# Replacements in an antibody Fv against a KTSC domain

The surface covered by the binder ran from a glycine-rich loop near the target's N terminus, across a serine-bearing helix and neighbouring strands, to a charged C-terminal tail. The target was a KTSC domain-containing protein from Caballeronia, and the binder was an antibody Fv.

Target sequence: MQTYRNVAGNSGVSAFEILRDGIRVRFADGRTYLYNYRQSGRAHVEQIKQRARAGRGLSSYISQTRVPYADKQDPRDD

Starting design: VH: EVQLVESGGGLVQPGGSLRLSCAASGFTLSYYYMHWVRQSPGKGLEWVARIDTYDGETRYADSVKGRFTISADTSKNTAYLQMNSLRAEDTAIYYCSRRIFFFLINFDYWGQGTLVTVSS VL: DIQMTQSPILLSASVGDRVTITCRASQDVGGAVAWYQQRTNGSPRLLIYSYNYRLSGVPSRFSGSRSGTDFTLTISSLQPEDIADYYCQQSFGSRFTFGAGTKVEIK

Folding the sequences together gives this model.
């Protein structure tokens, strides 16, 4: 995964991985979300990719638009 | 104006149960993680539990796992902590607080707290 | 769980002094550390998050810094209203932990 620059400094996003038809986003609390064209929609995925590359606005976009995700992996609790 | 009000504390015997409520106003519960944090003279501040109000996913401190259940009712804008099998070491002031999704900003608003005393 | 070792436990200083409170995380937490103030009979109040971001409305004399797993809260010129307990807290992962607290008092 590539490190998210976090230009504003207040985002919980730590890393991302750009895929052909999606993007995987990792958060500082260890959660990882997969957004893809099929489940999330192409428009949402491309907006997430744009913000990931820019290093800003990613957390705001996902939170405010409630983008549906294709997969969510929670960190080990124990 | 953001406000959190805890209620439901009281005196209870060991092995007993209590249900705490956290009534929220000034924000929509469904956009936040809701947390319970407790404070006692012996242990200071101790995080207890959180709920992701979007998908209902929960996390618990090891000290309360299996005995406490956090829940939320977004239609009532209220979070809850069901406390079962209470022990003397659960005696504390219980605060609720919020955390916005996917941001590093943390517990920016706290309620006034509700006292739970577990004593035989 | 990640331990946050906070020092000192008690800090006595004069008005106008520069005071420093330190927390050491038992493992890497990135910058996911917050600082809280709690006055007598009050609830905790967030001061600093993401180790060095001051919450709006918090006086500019409060600042945070980081060196590896060592985190520091600094009050550049102690004021009488700063008499309180101060706590650090890590927010790395899904299970948060707090430092034991530092009581700040005026000499």

Every structure and binding outcome here was predicted, and none was measured. Numbering is sequential along each chain rather than by an antibody scheme, and binder residues are marked heavy or light.

At the start, heavy F102, F103 and L104 in CDR-H3 lay against the target's loop and helix. CDR-H1 touched target R31 and R66, CDR-H2 faced the tail, and CDR-L2 met the edge of the loop.

## Mutant 1: heavy R to K at position 99

Predicted binding was stronger with R to K at heavy position 99. The CDR-H3 arginine had only grazed target D29, and the lysine made no lasting contact, so the benefit was probably indirect. Heavy E57 gained a salt bridge to target K72 and heavy D55 a hydrogen bond to target Y69, while heavy D52 lost its bridge to target R31. This mutant became the incumbent, the design to build on and beat.

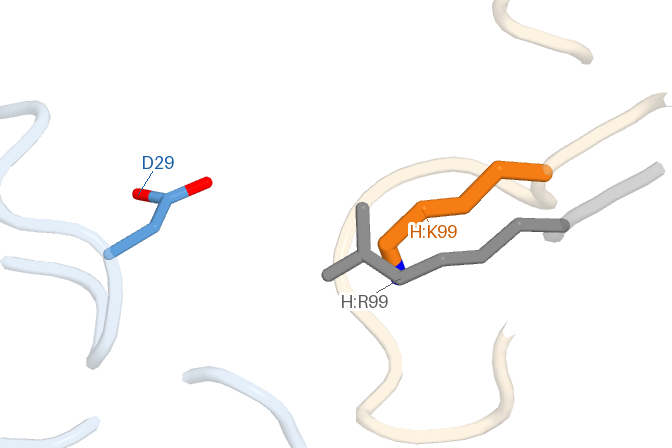
Heavy R to K at position 99 beside target D29, with the old side chain gray, the new one orange and the target blue. Here and below, any dashes link polar atoms that lie close in one sampled model; the discussion ignores those that don't recur across predictions.

## Mutant 2: heavy F to G at position 103

F to G at heavy position 103 was expected to reduce affinity sharply. The ring had rested against target N10, S59 and S60, spanning loop and helix, and without it the complex could not be modelled reliably. Glycine removed that packing surface and may also have loosened CDR-H3.

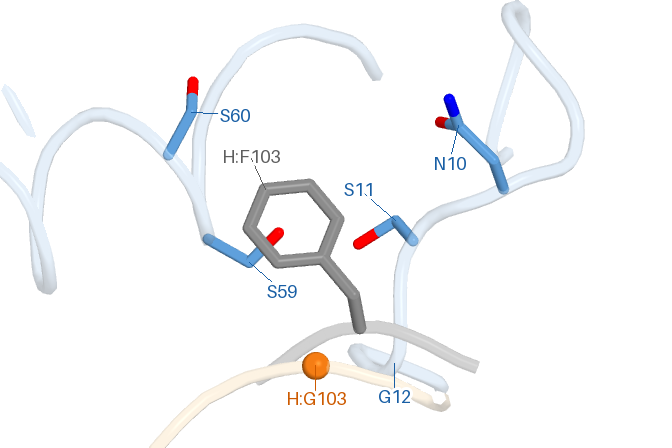
Heavy F to G at position 103, with target N10, S59 and S60.

## Mutant 3: heavy F to K at position 103, light Y to E at position 53

With F to K at heavy position 103 and Y to E at light position 53, the mutant was expected to be a weaker binder. The lysine merely brushed target R31, S59 and S63, and the CDR-L2 glutamate kept little of the tyrosine's contact with target G9. Heavy F102 also lost its backbone hydrogen bond to target G12. Flexible, charged side chains seemed poor substitutes for flat rings, and neither was kept.

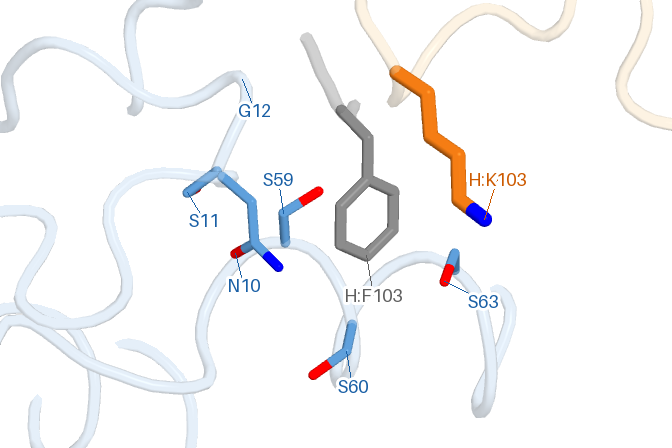
Heavy F to K at position 103, with target N10, S59, S60 and S63.

## Mutant 4: heavy E to D at position 57, I to E at position 100

The heavy replacements E to D at position 57 and I to E at position 100 were expected to enhance affinity greatly. In CDR-H2, the shorter aspartate escaped the like charge of target D74, although it stayed near D77 and lost the salt bridge to K72 in this model. Heavy position 100 had no stable contact before or after, but the backbone of adjacent heavy F101 gained a hydrogen bond to target R31. Reduced repulsion or a resettled CDR-H3 may have helped, though the contacts hardly explained so large a gain. Both replacements entered the incumbent.

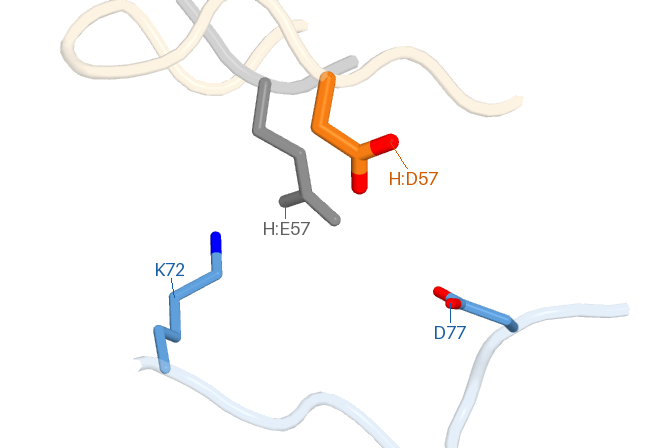
Heavy E to D at position 57, with target K72 and D77.

## Mutant 5: heavy Y to S at position 33, light Y to F at position 53

For Y to S at heavy position 33 with Y to F at light position 53, the predicted effect was negative. The small CDR-H1 serine lost the tyrosine's hydrogen bond to target R31, and heavy F101 lost its bond to the same arginine. Light F53 still lay against target G9, which made the heavy replacement the likelier cause. The incumbent stood.

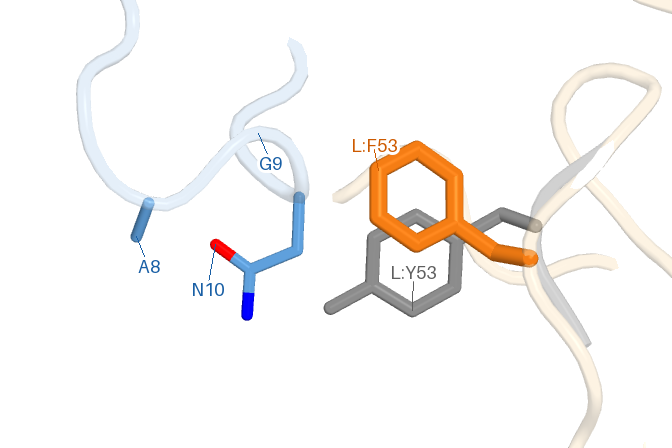
Light Y to F at position 53, with target A8, G9 and N10.

## Mutant 6: heavy L to F at position 29, F to I at position 101

Carrying L to F at position 29 and F to I at position 101 of the heavy chain, this mutant was expected to be a stronger binder. Neither residue at heavy position 29 engaged the target, and heavy I101 preserved the backbone bond to target R31. Elsewhere, heavy S30 and Y54 picked up target R66, while heavy Y31 left it for target Q64. A bulkier residue within CDR-H1 may have repositioned that loop, but the replacements were not tested separately. Both were carried forward.

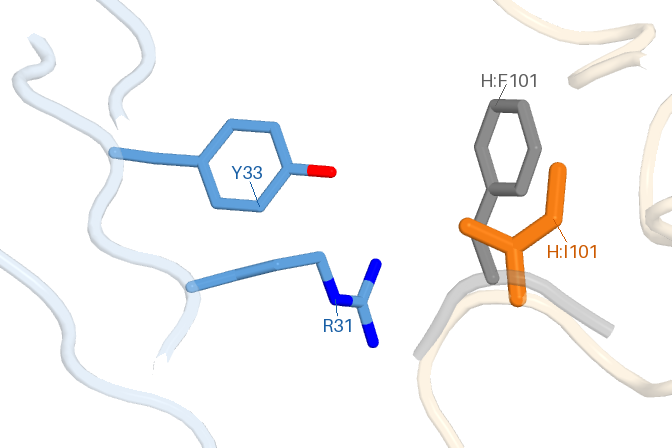
Heavy F to I at position 101, with target R31 and Y33.

## Mutant 7: heavy F to L at position 102, L to K at position 104

F to L at heavy position 102 with L to K at heavy position 104 left predicted binding much weaker. Their backbone hydrogen bonds survived, but heavy L102 did not reach target Y33 and S63 as the ring had, and heavy K104 lost the packing against target G12. Backbone pairing apparently needed well-fitting side chains around it. The pair was discarded.

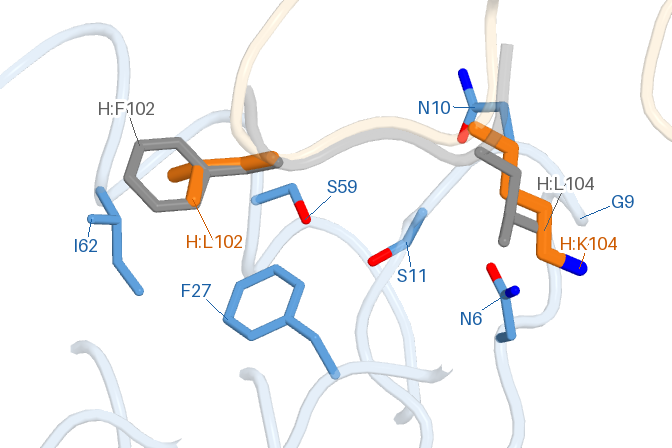
Heavy F to L at position 102 and L to K at position 104, with target N10, S11, F27, S59 and I62.

## Mutant 8: light G to P at position 93

The predicted effect of G to P at light position 93 was roughly neutral. The CDR-L3 glycine had formed a backbone hydrogen bond with target D29, whereas proline, which has no amide hydrogen, leaned on target P75. One contact may have offset the other. The incumbent kept its glycine.

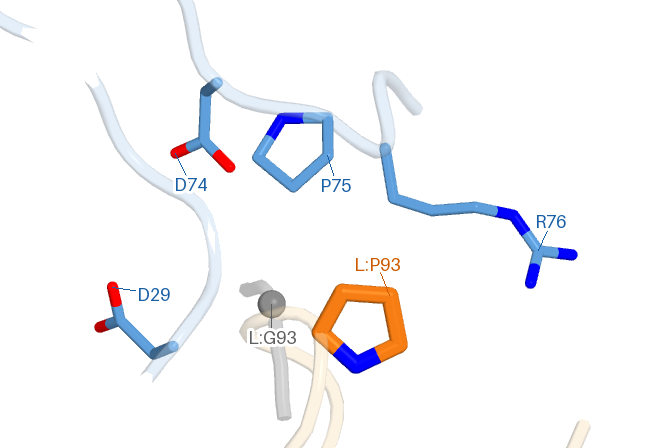
Light G to P at position 93, with target D29 and P75.

## Mutant 9: heavy F to L at position 102, L to E at position 104

Together, F to L at heavy position 102 and L to E at heavy position 104 were expected to reduce affinity severely. No dependable binding mode emerged. The original residues had covered target F27, Y33, the helix and the N10 to G12 loop, and shrinking one while charging the other plausibly unseated CDR-H3.

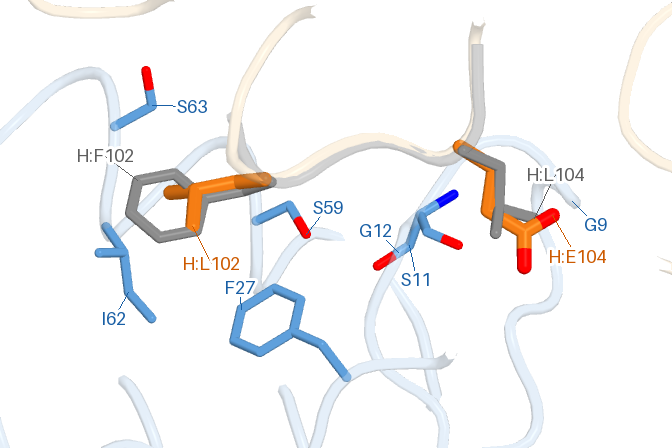
Heavy F to L at position 102 and L to E at position 104, with target S11, G12, F27 and I62.

## Mutant 10: heavy D to F at position 52, F to E at position 103

D to F at heavy position 52 plus F to E at heavy position 103 had a strongly negative predicted effect. Heavy F52 gave up the salt bridge to target K72 for glancing contact with target R31 and Y33. Heavy E103 hydrogen-bonded to target S59 but lost the ring's packing across loop and helix. The new bond seemed poor compensation, and the incumbent remained.

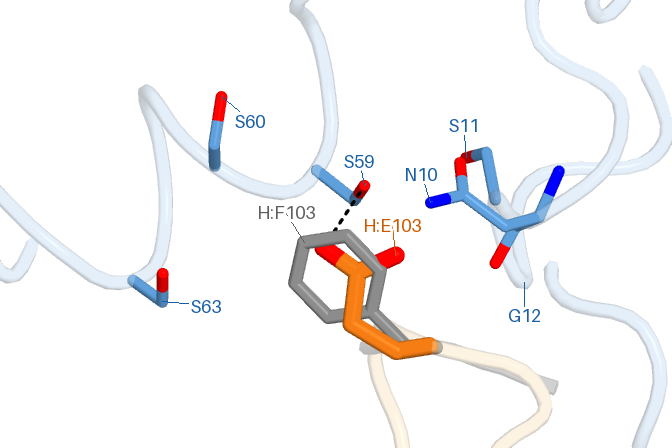
Heavy F to E at position 103, with target N10, S59 and S60.

## Mutant 11: heavy F to E at position 102

With only F to E at heavy position 102, the mutant was expected to be a far weaker binder. The phenylalanine had nestled among target F27, Y33, S59, I62 and S63, and the glutamate version could not be placed with confidence. Burying a carboxylate in this largely nonpolar site was probably too costly.

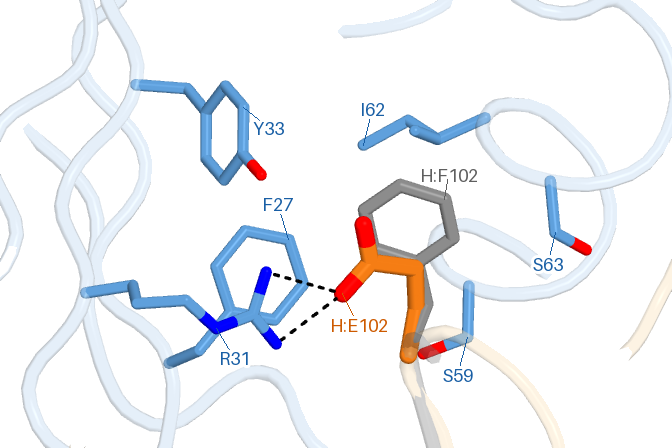
Heavy F to E at position 102, with target F27, Y33, I62 and S63.

## Mutant 12: heavy I to F at position 101, light G to Y at position 93

After the reversion I to F at heavy position 101 and G to Y at light position 93, predicted binding was weaker. The backbone bond to target R31 persisted, but heavy Y31 slipped from the helix back to target R66. Light Y93 lost the bond to target D29 and only skimmed R76. Proline had shed that bond without evident cost, so tyrosine's bulk or the reversion seemed more likely responsible. Neither was retained.

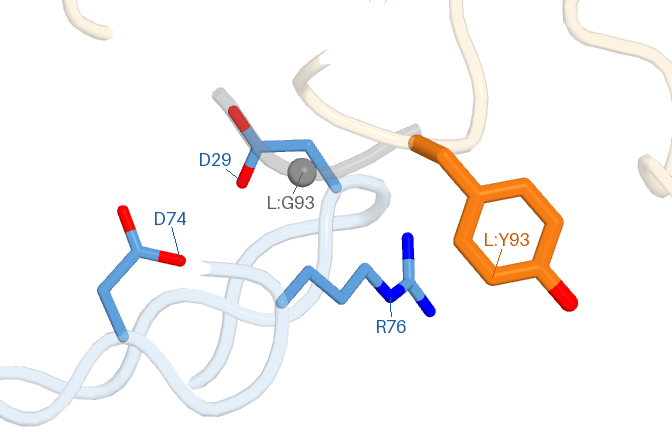
Light G to Y at position 93, with target D29, D74 and R76.

## Mutant 13: heavy F to Y at position 102, light R to D at position 95

Combining F to Y at heavy position 102 with R to D at light position 95 was expected to reduce affinity. Tyrosine reproduced the phenylalanine's contacts, though its hydroxyl may have been costly to bury. In CDR-L3, aspartate removed a like charge near target R76, but lost the packing there and formed no salt bridge. Light G93 also let go of target D29. The cause remained unresolved, and the incumbent held.

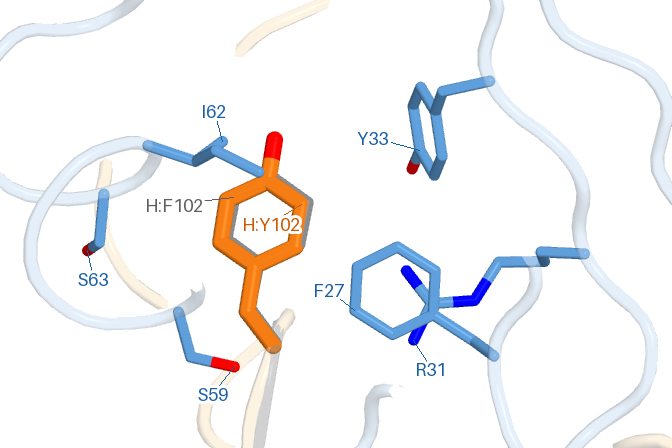
Heavy F to Y at position 102, with target F27, Y33, S59 and I62.

## Mutant 14: heavy Y to F at position 31, F to L at position 103

Y to F at heavy position 31 and F to L at heavy position 103 made predicted binding far weaker. Heavy F31 exchanged target S63 and Q64 for R66. Heavy L103 touched target S59 and S63 but no longer spanned to N10, and heavy F102 lost its backbone bonds to target G12 and S59. This suggested that ring shape mattered at heavy position 103 beyond hydrophobicity, although either replacement could have contributed.

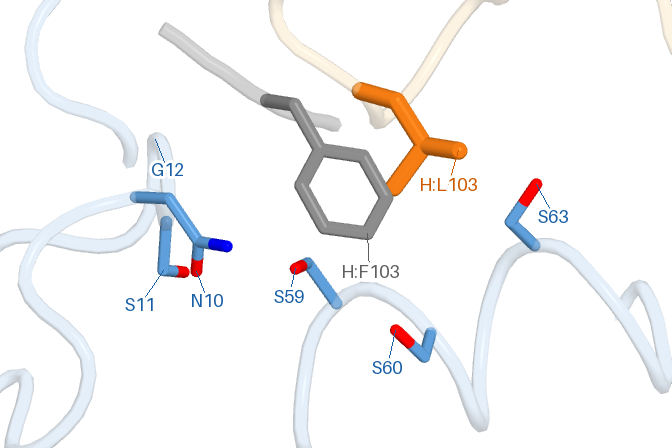
Heavy F to L at position 103, with target N10, S59, S60 and S63.

## Mutant 15: heavy Y to L at position 31, F to L at position 102

For Y to L at heavy position 31 with F to L at heavy position 102, the predicted effect was negative. Heavy L31 kept target S63 but lost Q64. Heavy L102 again held its backbone bonds while missing target Y33 and S63. The leucines appeared to cover less surface than the rings, and neither was adopted.

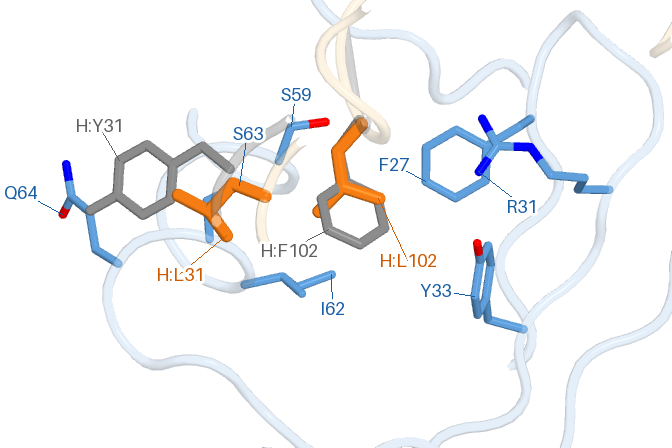
Heavy Y to L at position 31 and F to L at position 102, with target F27, Y33, S63 and Q64.

## Mutant 16: heavy D to R at position 55, L to Q at position 104

With D to R at heavy position 55 and L to Q at heavy position 104, the mutant was expected to be a much weaker binder. Arginine stayed against target Y69 and bonded to the backbone of target V67, but forfeited the hydrogen bond to Y69 and the salt bridge to K72. Glutamine added hydrogen bonds to the backbone of target G9 and S11 while losing packing on N10 and G12. The new polar contacts apparently did not repay those losses.

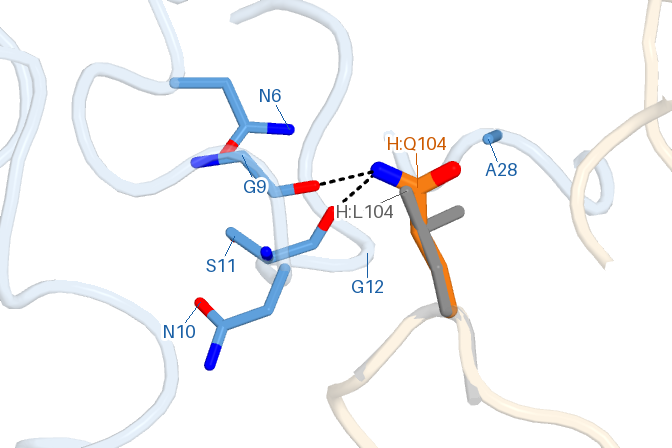
Heavy L to Q at position 104, with target G9, N10, S11 and G12.

## The final design

Mutant 6 was the best overall, with far stronger predicted binding than the start. Its replacements were all in the heavy chain: L to F at position 29, E to D at 57, R to K at 99, I to E at 100 and F to I at 101.

Final design: VH: EVQLVESGGGLVQPGGSLRLSCAASGFTFSYYYMHWVRQSPGKGLEWVARIDTYDGDTRYADSVKGRFTISADTSKNTAYLQMNSLRAEDTAIYYCSRKEIFFLINFDYWGQGTLVTVSS VL: DIQMTQSPILLSASVGDRVTITCRASQDVGGAVAWYQQRTNGSPRLLIYSYNYRLSGVPSRFSGSRSGTDFTLTISSLQPEDIADYYCQQSFGSRFTFGAGTKVEIK

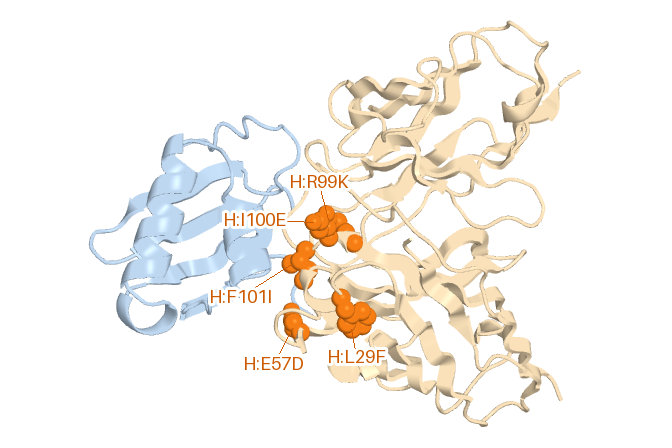
The final complex, with the target pale blue, the binder pale orange and side chains that differ from the start as orange spheres.

## What this target wants from a binder

The predictions favored a hydrophobic CDR-H3 tip paired with the backbone of target N10 and G12. That meant phenylalanine at heavy position 102 against target F27, Y33 and I62, phenylalanine at heavy 103 between loop and helix, and leucine at heavy 104 along the loop. Every mutant that altered this tip fared worse, though heavy 104 was never changed alone.

Around the tip, the favored design had aspartates at heavy 52, 55 and 57, all bridging to target K72 in the final model. Heavy Y33 hydrogen-bonded to target R31, heavy Y31 lay on the helix, and CDR-L3 met target D29 and R76. Support for these choices came mostly from paired replacements and was less certain.

Predicted gains came from positions beside the main contacts, whose side chains mostly touched the target little. The predictions argued against shrinking or charging the tip, trading its packing for hydrogen bonds, or removing the acids that faced target K72.